The target is a response regulator receiver protein from Desulfovibrionales.

Target sequence: MLVVDDEQDFVETLVKRMERRGFKVTGVGSGQEALLLLGKEHFDVIILDVMMPGMDGIETLREIKLAWPKIQVILLSGHGGEEMGIRGMAYGAYAYLLKPVALKTIVETAYTAFEEAGVR

Starting antibody Fv, numbered sequentially along each chain: VH: QVQLQQSGAELMKPGASVKISCKATGYTFTNYFIEWVKQRPGHGLEWIGEIDAGYGYTNYNEKFKGKATFTADTSSNTAYMQLSSLTSEDSAVYYCARNDYHEGRGLDYWGQGTSVTVSS VL: DIKMTQSPSSMYASLGERVTITCKASQDIKVGLSWFQQKPGKSPKTLIYRASNLADGVPSRFSGSGSGQDYSLTISSLEYEDMGIYYCLQIYRHPATFGSGTKLEIK

A model of the two together, with the target as the first chain:
Amino acid sequence: MLVVDDEQDFVETLVKRMERRGFKVTGVGSGQEALLLLGKEHFDVIILDVMMPGMDGIETLREIKLAWPKIQVILLSGHGGEEMGIRGMAYGAYAYLLKPVALKTIVETAYTAFEEAGVR
Amino acid sequence: QVQLQQSGAELMKPGASVKISCKATGYTFTNYFIEWVKQRPGHGLEWIGEIDAGYGYTNYNEKFKGKATFTADTSSNTAYMQLSSLTSEDSAVYYCARNDYHEGRGLDYWGQGTSVTVSS
Amino acid sequence: DIKMTQSPSSMYASLGERVTITCKASQDIKVGLSWFQQKPGKSPKTLIYRASNLADGVPSRFSGSGSGQDYSLTISSLEYEDMGIYYCLQIYRHPATFGSGTKLEIK
Repeated sequence: MLVVDDEQDFVETLVKRMERRGFKVTGVGSGQEALLLLGKEHFDVIILDVMMPGMDGIETLREIKLAWPKIQVILLSGHGGEEMGIRGMAYGAYAYLLKPVALKTIVETAYTAFEEAGVR
Repeated sequence: QVQLQQSGAELMKPGASVKISCKATGYTFTNYFIEWVKQRPGHGLEWIGEIDAGYGYTNYNEKFKGKATFTADTSSNTAYMQLSSLTSEDSAVYYCARNDYHEGRGLDYWGQGTSVTVSS
Repeated sequence: DIKMTQSPSSMYASLGERVTITCKASQDIKVGLSWFQQKPGKSPKTLIYRASNLADGVPSRFSGSGSGQDYSLTISSLEYEDMGIYYCLQIYRHPATFGSGTKLEIK
């Protein structure tokens, strides 16, 4: 599982909490870094922040779904990014979650996303 | 079977507007984008932009902003493109095509084309 | 905008010959390339998606290859029905952009 968010403390915390639940998790701080990593490693599920500096999450989603259409992408959308979260669903996102979001919701959504990716 | 049926040929005066329809059958209209493409004799093919039939999200080639406007009617499974302020440069064949971002198949089915002729 | 340079612009080939058409992108398009066939007076027909995947109902004599900036379409054994104009399209970045086309004629 890959976590993509420019908020480093959020990424580090989420990675640790997801690892405690048995996920193999990698965290990165940008869409560009995520795309470079996807060229080198396999991931089934990505948690992707929509509102990032530089390359935004919708552009990142589009590139992921083009190159790796079987990867399930869960979008995280802030208050100002709700419309962009909805747009992400149109470009093939599995789900979008409105920040602030409880860890339990992220975990449950990740489990169902793994099922849809044909993992397990 | 998937079909995209476009409206018939149009003969238009300069400065007028025209609305081209693209009726979808044989699939779930709201799950796909409709792409719009312009073809002029001797000038090849140009991407005008796209609309998500479900959410109504639009994305335009900057070259066609202000010229083209997309809408979709989910009750009739029909996408529309309106061209405004027509000039002789708008004389072309216009295609709609279905795009599947979820499976990454790109433009997989095409309409038959609509000829627009702008008289001088 | 990503420029697609397609070659050749036209060609003649004999029945049963192996035919190759190329597209070069002005930057890396991550296999986000499709190939289309258009016959006179007809709409385009998709042949290949994501550089190398054969579209449904397309004969197996068609194949695509490439990555990065360089892509090709191959017809392993040319048939009469393969006459027409072939286009490449990149959909990796908006605006999507087409090659200028390759007219294929049979001797």

Every structure and outcome here is a computer prediction, with nothing measured in a lab.

Q: Light-chain Arg50, in CDR-L2, rests against the target's Pro69. How does R50W compare with the starting design in affinity?

A: It is predicted to fall short and is dropped. No reliable pose emerges, so the cause is uncertain, though a rigid indole may fit less easily than flexible arginine.

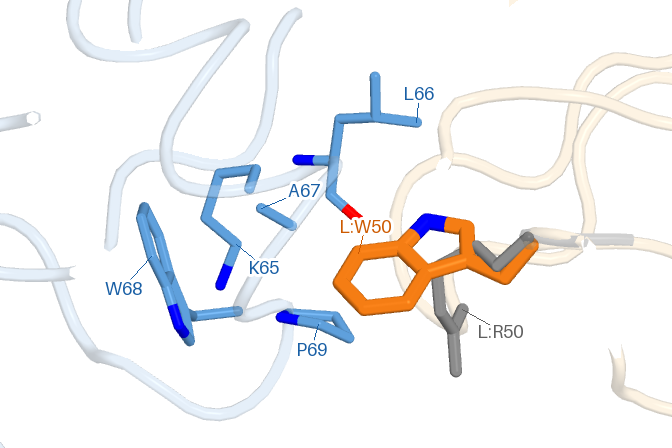
Light-chain R50W, overlaid on the earlier pose near target Leu66 and Pro69, with the old side chain gray, the new one orange and the target blue. The close-ups each come from a single predicted structure, whose polar contacts are dashed; a bond that most other predictions lack is treated as absent in the text.

Q: Heavy-chain Asp52, in CDR-H2, packs against target Ala90. What does D52S do to affinity?

A: It raises predicted affinity, and this candidate becomes the working design. Serine only grazes Ala90, so the benefit may come from removing a charge beside a nonpolar patch.

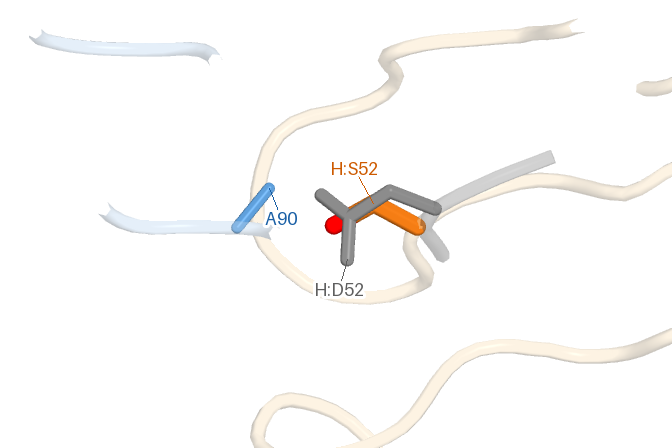
Heavy-chain D52S beside target Ala90.

Q: Heavy-chain Tyr101, in CDR-H3, leans on target Tyr91. Is Y101I worse at binding than the working design?

A: No, it is predicted to be about equivalent, and tyrosine stays. Isoleucine also packs against Tyr91, suggesting that this contact needs nonpolar surface more than a ring.

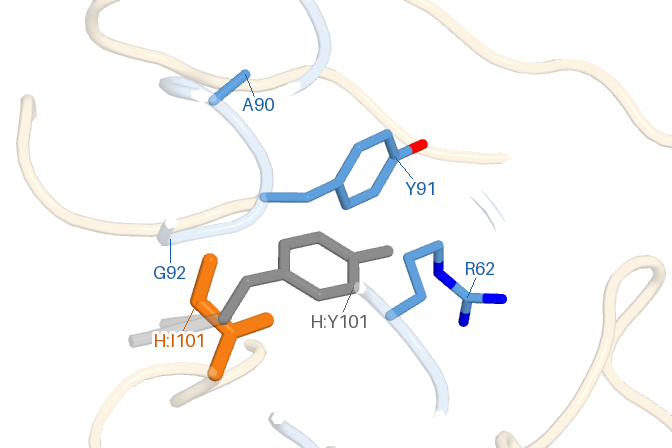
Heavy-chain Y101I with target Arg62, Ala90, Tyr91 and Gly92.

Q: In the heavy chain, Tyr57 hydrogen-bonds to target Arg87 and packs against it and Tyr91. Tyr101 also meets Tyr91, while Gly104 skims target Lys65, Leu66 and Pro69. Do Y57D, Y101E and G104A together favor binding?

A: They strongly disfavor it in the prediction, and none is kept. The complex has no dependable pose. Putting acids in place of the rings around Tyr91 is a plausible cause, but the substitutions cannot be judged separately.

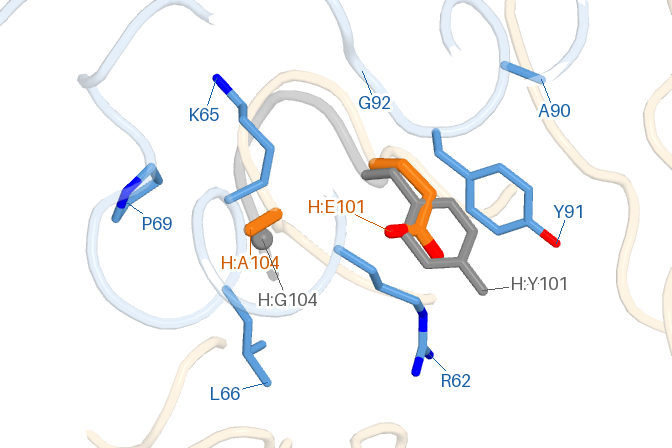
Heavy-chain Y101E and G104A near target Lys65, Leu66, Pro69 and Tyr91.

Q: Heavy-chain Tyr55, in CDR-H2, covers target Ile86, Met89 and Ala90. Would Y55R disrupt binding?

A: Yes, predicted binding suffers badly, so tyrosine remains. There is no trustworthy pose to inspect, but this hydrophobic stretch of helix probably offers little to a charged guanidinium group.

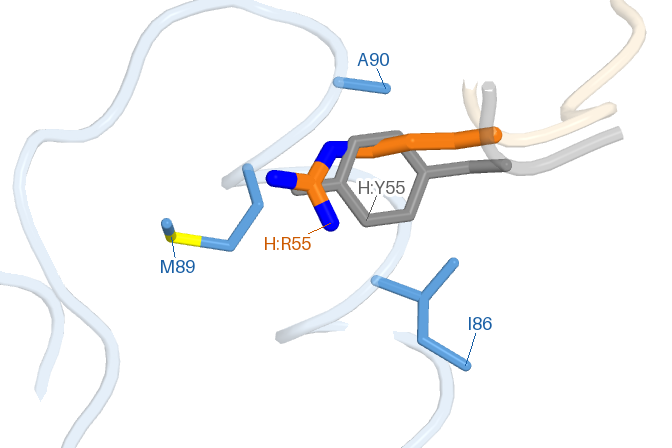
Heavy-chain Y55R near target Ile86, Met89 and Ala90.

Q: Light-chain Tyr92, in CDR-L3, hydrogen-bonds to target Glu63 and packs against it and Leu66. Is Y92W a help, a hindrance or neither?

A: A predicted hindrance, and it is set aside. Tryptophan still touches Glu63 and gains a backbone hydrogen bond to target Arg62, but loses the Glu63 hydrogen bond and the Leu66 contact. Nearby, heavy-chain Tyr101 reaches Leu66 and light-chain His94 leaves target Tyr91. The larger ring seems to unsettle its surroundings.

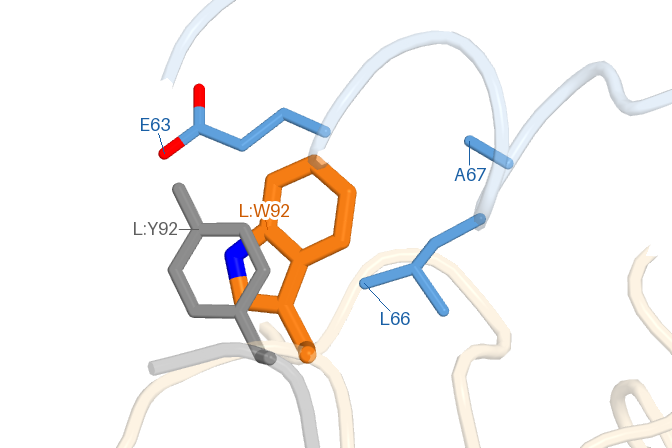
Light-chain Y92W with target Glu63, Leu66 and Ala67.

Q: Heavy-chain His102, in CDR-H3, lies against target Gly92. How does H102N compare with the working design?

A: It comes out ahead in predicted affinity and is carried forward. Asparagine exchanges the Gly92 contact for a hydrogen bond to target Lys65. A compact, neutral amide may suit this polar spot better than an imidazole.

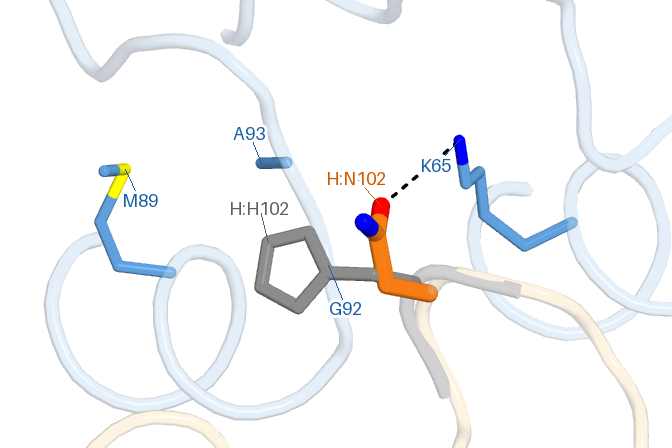
Heavy-chain H102N with target Lys65, Met89 and Gly92.

Q: Light-chain His94 hydrogen-bonds to target Arg62 and packs against it and Tyr91. Light-chain Ala96 and heavy-chain Ala53 make no lasting target contact. What do light-chain H94F and A96Y, with heavy-chain A53P, do to affinity?

A: They raise it in the model, and all three join the working design. Phe94 keeps the packing, while Tyr96 takes over hydrogen bonding to Arg62. Pro53 stays off the target but might stiffen CDR-H2. Dividing packing and hydrogen bonding between aromatic neighbors could explain the gain, although the credit belongs to the set.

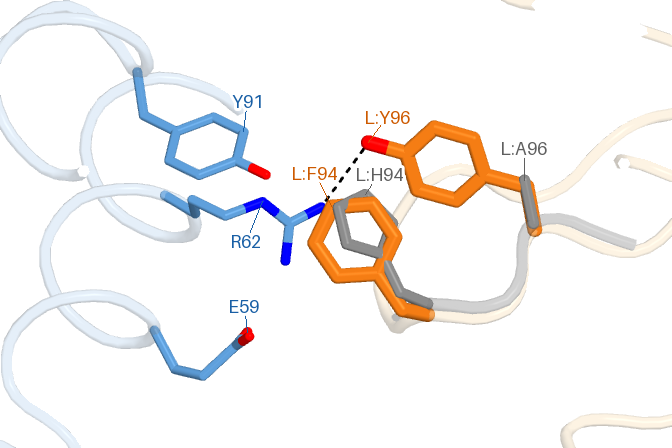
Light-chain H94F and A96Y with target Glu59, Arg62 and Tyr91.

Q: Heavy-chain Tyr101 packs against target Tyr91, and heavy-chain Gly104 brushes target Lys65, Leu66 and Pro69. Light-chain Arg93 forms salt bridges with target Glu59 and Glu63, close to the like-charged Arg62. Is a candidate with heavy-chain Y101L and G104E plus light-chain R93K worse at binding?

A: Yes, far worse by prediction, and it is discarded. Leu101 keeps the Tyr91 contact, and heavy-chain Asn59 gains a hydrogen bond there. However, Glu104 presses against the residues glycine only brushed, and Lys93 loses the salt bridges, merely grazing Arg62. Since isoleucine was tolerated at 101, a crowded acid at 104 and the lost charge pairing are the likelier causes.

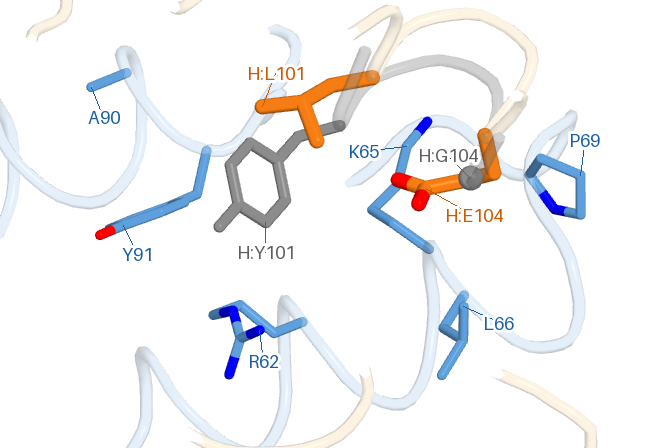
Heavy-chain G104E and Y101L with target Lys65, Leu66, Pro69 and Tyr91.

Q: Light-chain Tyr92 now has a backbone hydrogen bond to target Arg62, alongside its Glu63 hydrogen bond and its packing against Glu63 and Leu66. Does Y92W favor binding in this setting?

A: It disfavors predicted binding again, and tyrosine stays. Tryptophan preserves the packing but loses the hydrogen bonds. Both tryptophan candidates lack the bond to Glu63, which suggests that tyrosine's hydroxyl matters more than extra ring area.

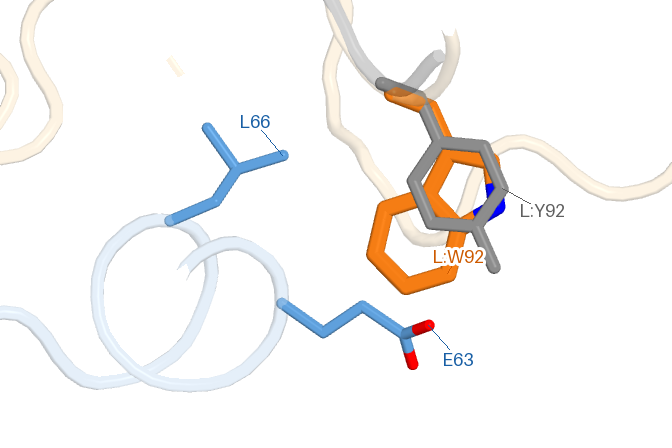
Light-chain Y92W beside target Glu63 and Leu66.

Q: Heavy-chain Tyr55 sits on target Met89 and Ala90, and heavy-chain Tyr57 on target Arg87 and Tyr91. Light-chain Gly32, in CDR-L1, just reaches target Leu66. Would heavy-chain Y55F and Y57L with light-chain G32L disrupt binding?

A: Yes, the predicted disruption is severe, and none is retained. With no credible pose, the cause stays open. Leucine may not fit where glycine sat, or the CDR-H2 tyrosines may offer something purely nonpolar side chains cannot.

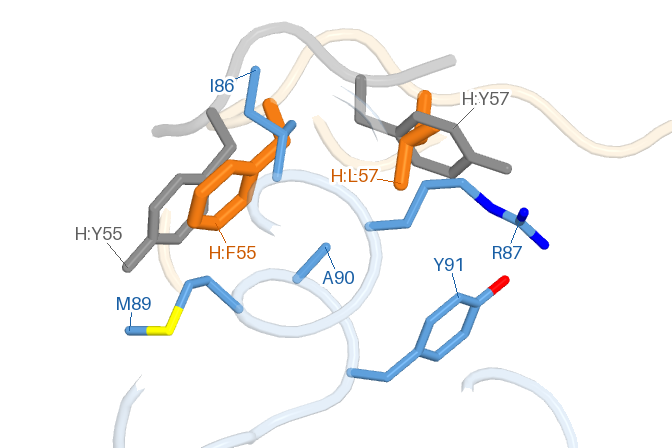
Heavy-chain Y55F and Y57L near target Ile86, Arg87, Met89, Ala90 and Tyr91.

Q: Heavy-chain Ser52 grazes target Ala90. Light-chain Lys30 skims target Glu63 and Leu66, and light-chain Phe94 packs against target Arg62 and Tyr91. What is the verdict on heavy-chain S52A with light-chain K30R and F94L?

A: A large predicted hindrance, so the working design stands. Ala52 still grazes Ala90, Arg30 gains a salt bridge to Glu63, and heavy-chain Tyr57 gains a hydrogen bond to Tyr91. Light-chain Arg93 also escapes its closeness to Arg62. Yet Leu94 holds only Arg62, and losing the ring against Tyr91 may outweigh those gains, though no candidate tests this alone.

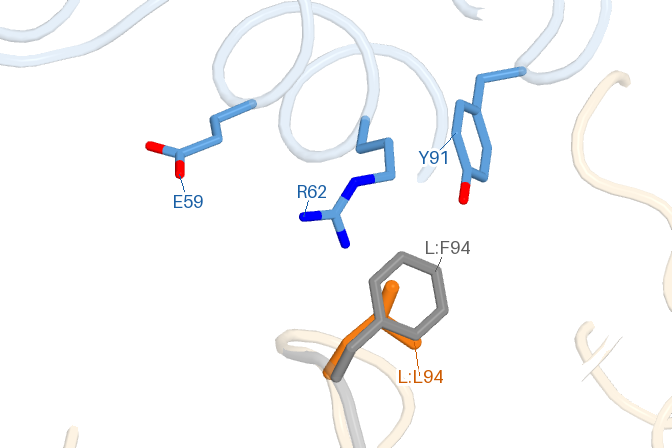
Light-chain F94L with target Glu59, Arg62 and Tyr91.

Q: Light-chain Ala51, in CDR-L2, has no persistent contact with the target. How does A51V compare with the working design?

A: It is predicted to bind better and is adopted. Valine makes no steady contact either, but light-chain Val31 now packs against target Leu66 and Ala67, and heavy-chain Glu103 forms a salt bridge with target Arg120. The effect looks indirect, perhaps a small shift in how the loops sit.

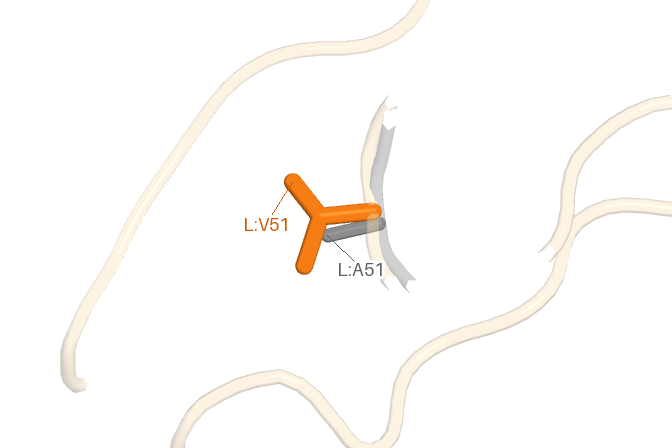
Light-chain A51V, with no target residue close enough to draw.

Q: Heavy-chain Tyr32, in CDR-H1, makes no regular target contact. What does Y32F do to affinity?

A: It leaves predicted affinity about the same and is not kept. Phenylalanine also stays clear of the target. Light-chain Arg93 loses both its Glu63 salt bridge and its unfavorable closeness to Arg62, changes that may offset each other.

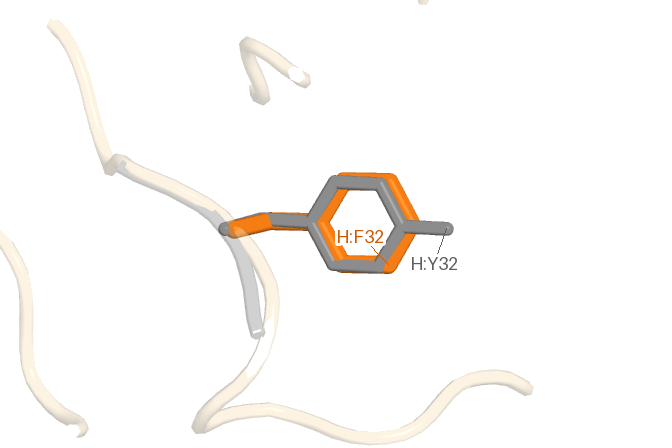
Heavy-chain Y32F, with no target residue near enough to show.

The best design carries heavy-chain D52S, A53P and H102N with light-chain A51V, H94F and A96Y. It is predicted to bind far better than the start, with a confidently modelled interface.

Final sequence: VH: QVQLQQSGAELMKPGASVKISCKATGYTFTNYFIEWVKQRPGHGLEWIGEISPGYGYTNYNEKFKGKATFTADTSSNTAYMQLSSLTSEDSAVYYCARNDYNEGRGLDYWGQGTSVTVSS VL: DIKMTQSPSSMYASLGERVTITCKASQDIKVGLSWFQQKPGKSPKTLIYRVSNLADGVPSRFSGSGSGQDYSLTISSLEYEDMGIYYCLQIYRFPYTFGSGTKLEIK

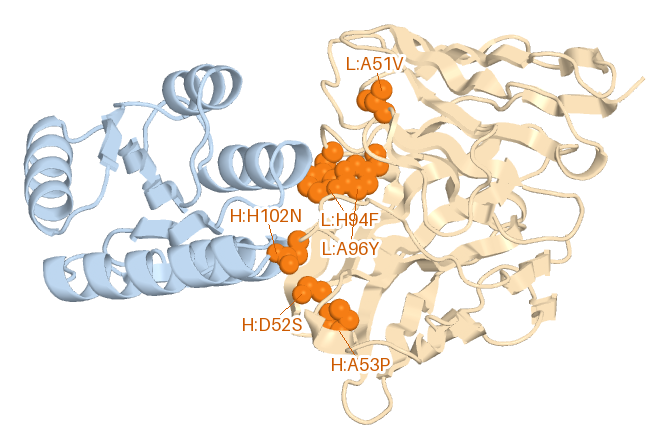
The final complex, with the target pale blue, the binder pale orange and the changed side chains as orange spheres.

The predictions favor an aromatic surround for target Ala90 and Tyr91. Heavy-chain Phe33, Tyr57 and Tyr101 and light-chain Phe94 pack there, heavy-chain Glu50 hydrogen-bonds to Tyr91, and heavy-chain Tyr55 extends the cover to target Met89. Heavy-chain 101 also accepts isoleucine, and heavy-chain 52 prefers small, neutral serine to aspartate.

Around target Arg62 and Glu63, they favor hydrogen-bonding tyrosines at light-chain 92 and 96, with light-chain Arg93 supplying a positive charge. Light-chain Val31 and Ile91 give target Leu66 nonpolar partners, supported indirectly by Val51. In the final model, heavy-chain Asn102 and Glu103 meet target Arg120 through a backbone hydrogen bond and a salt bridge, respectively.

The models argue against arginine at heavy-chain 55 and tryptophan at light-chain 50 or 92. More tentatively, since these changes came only in groups, avoid acids at heavy-chain 57 and 101, shrinking light-chain Phe94, and enlarging heavy-chain Gly104 or light-chain Gly32.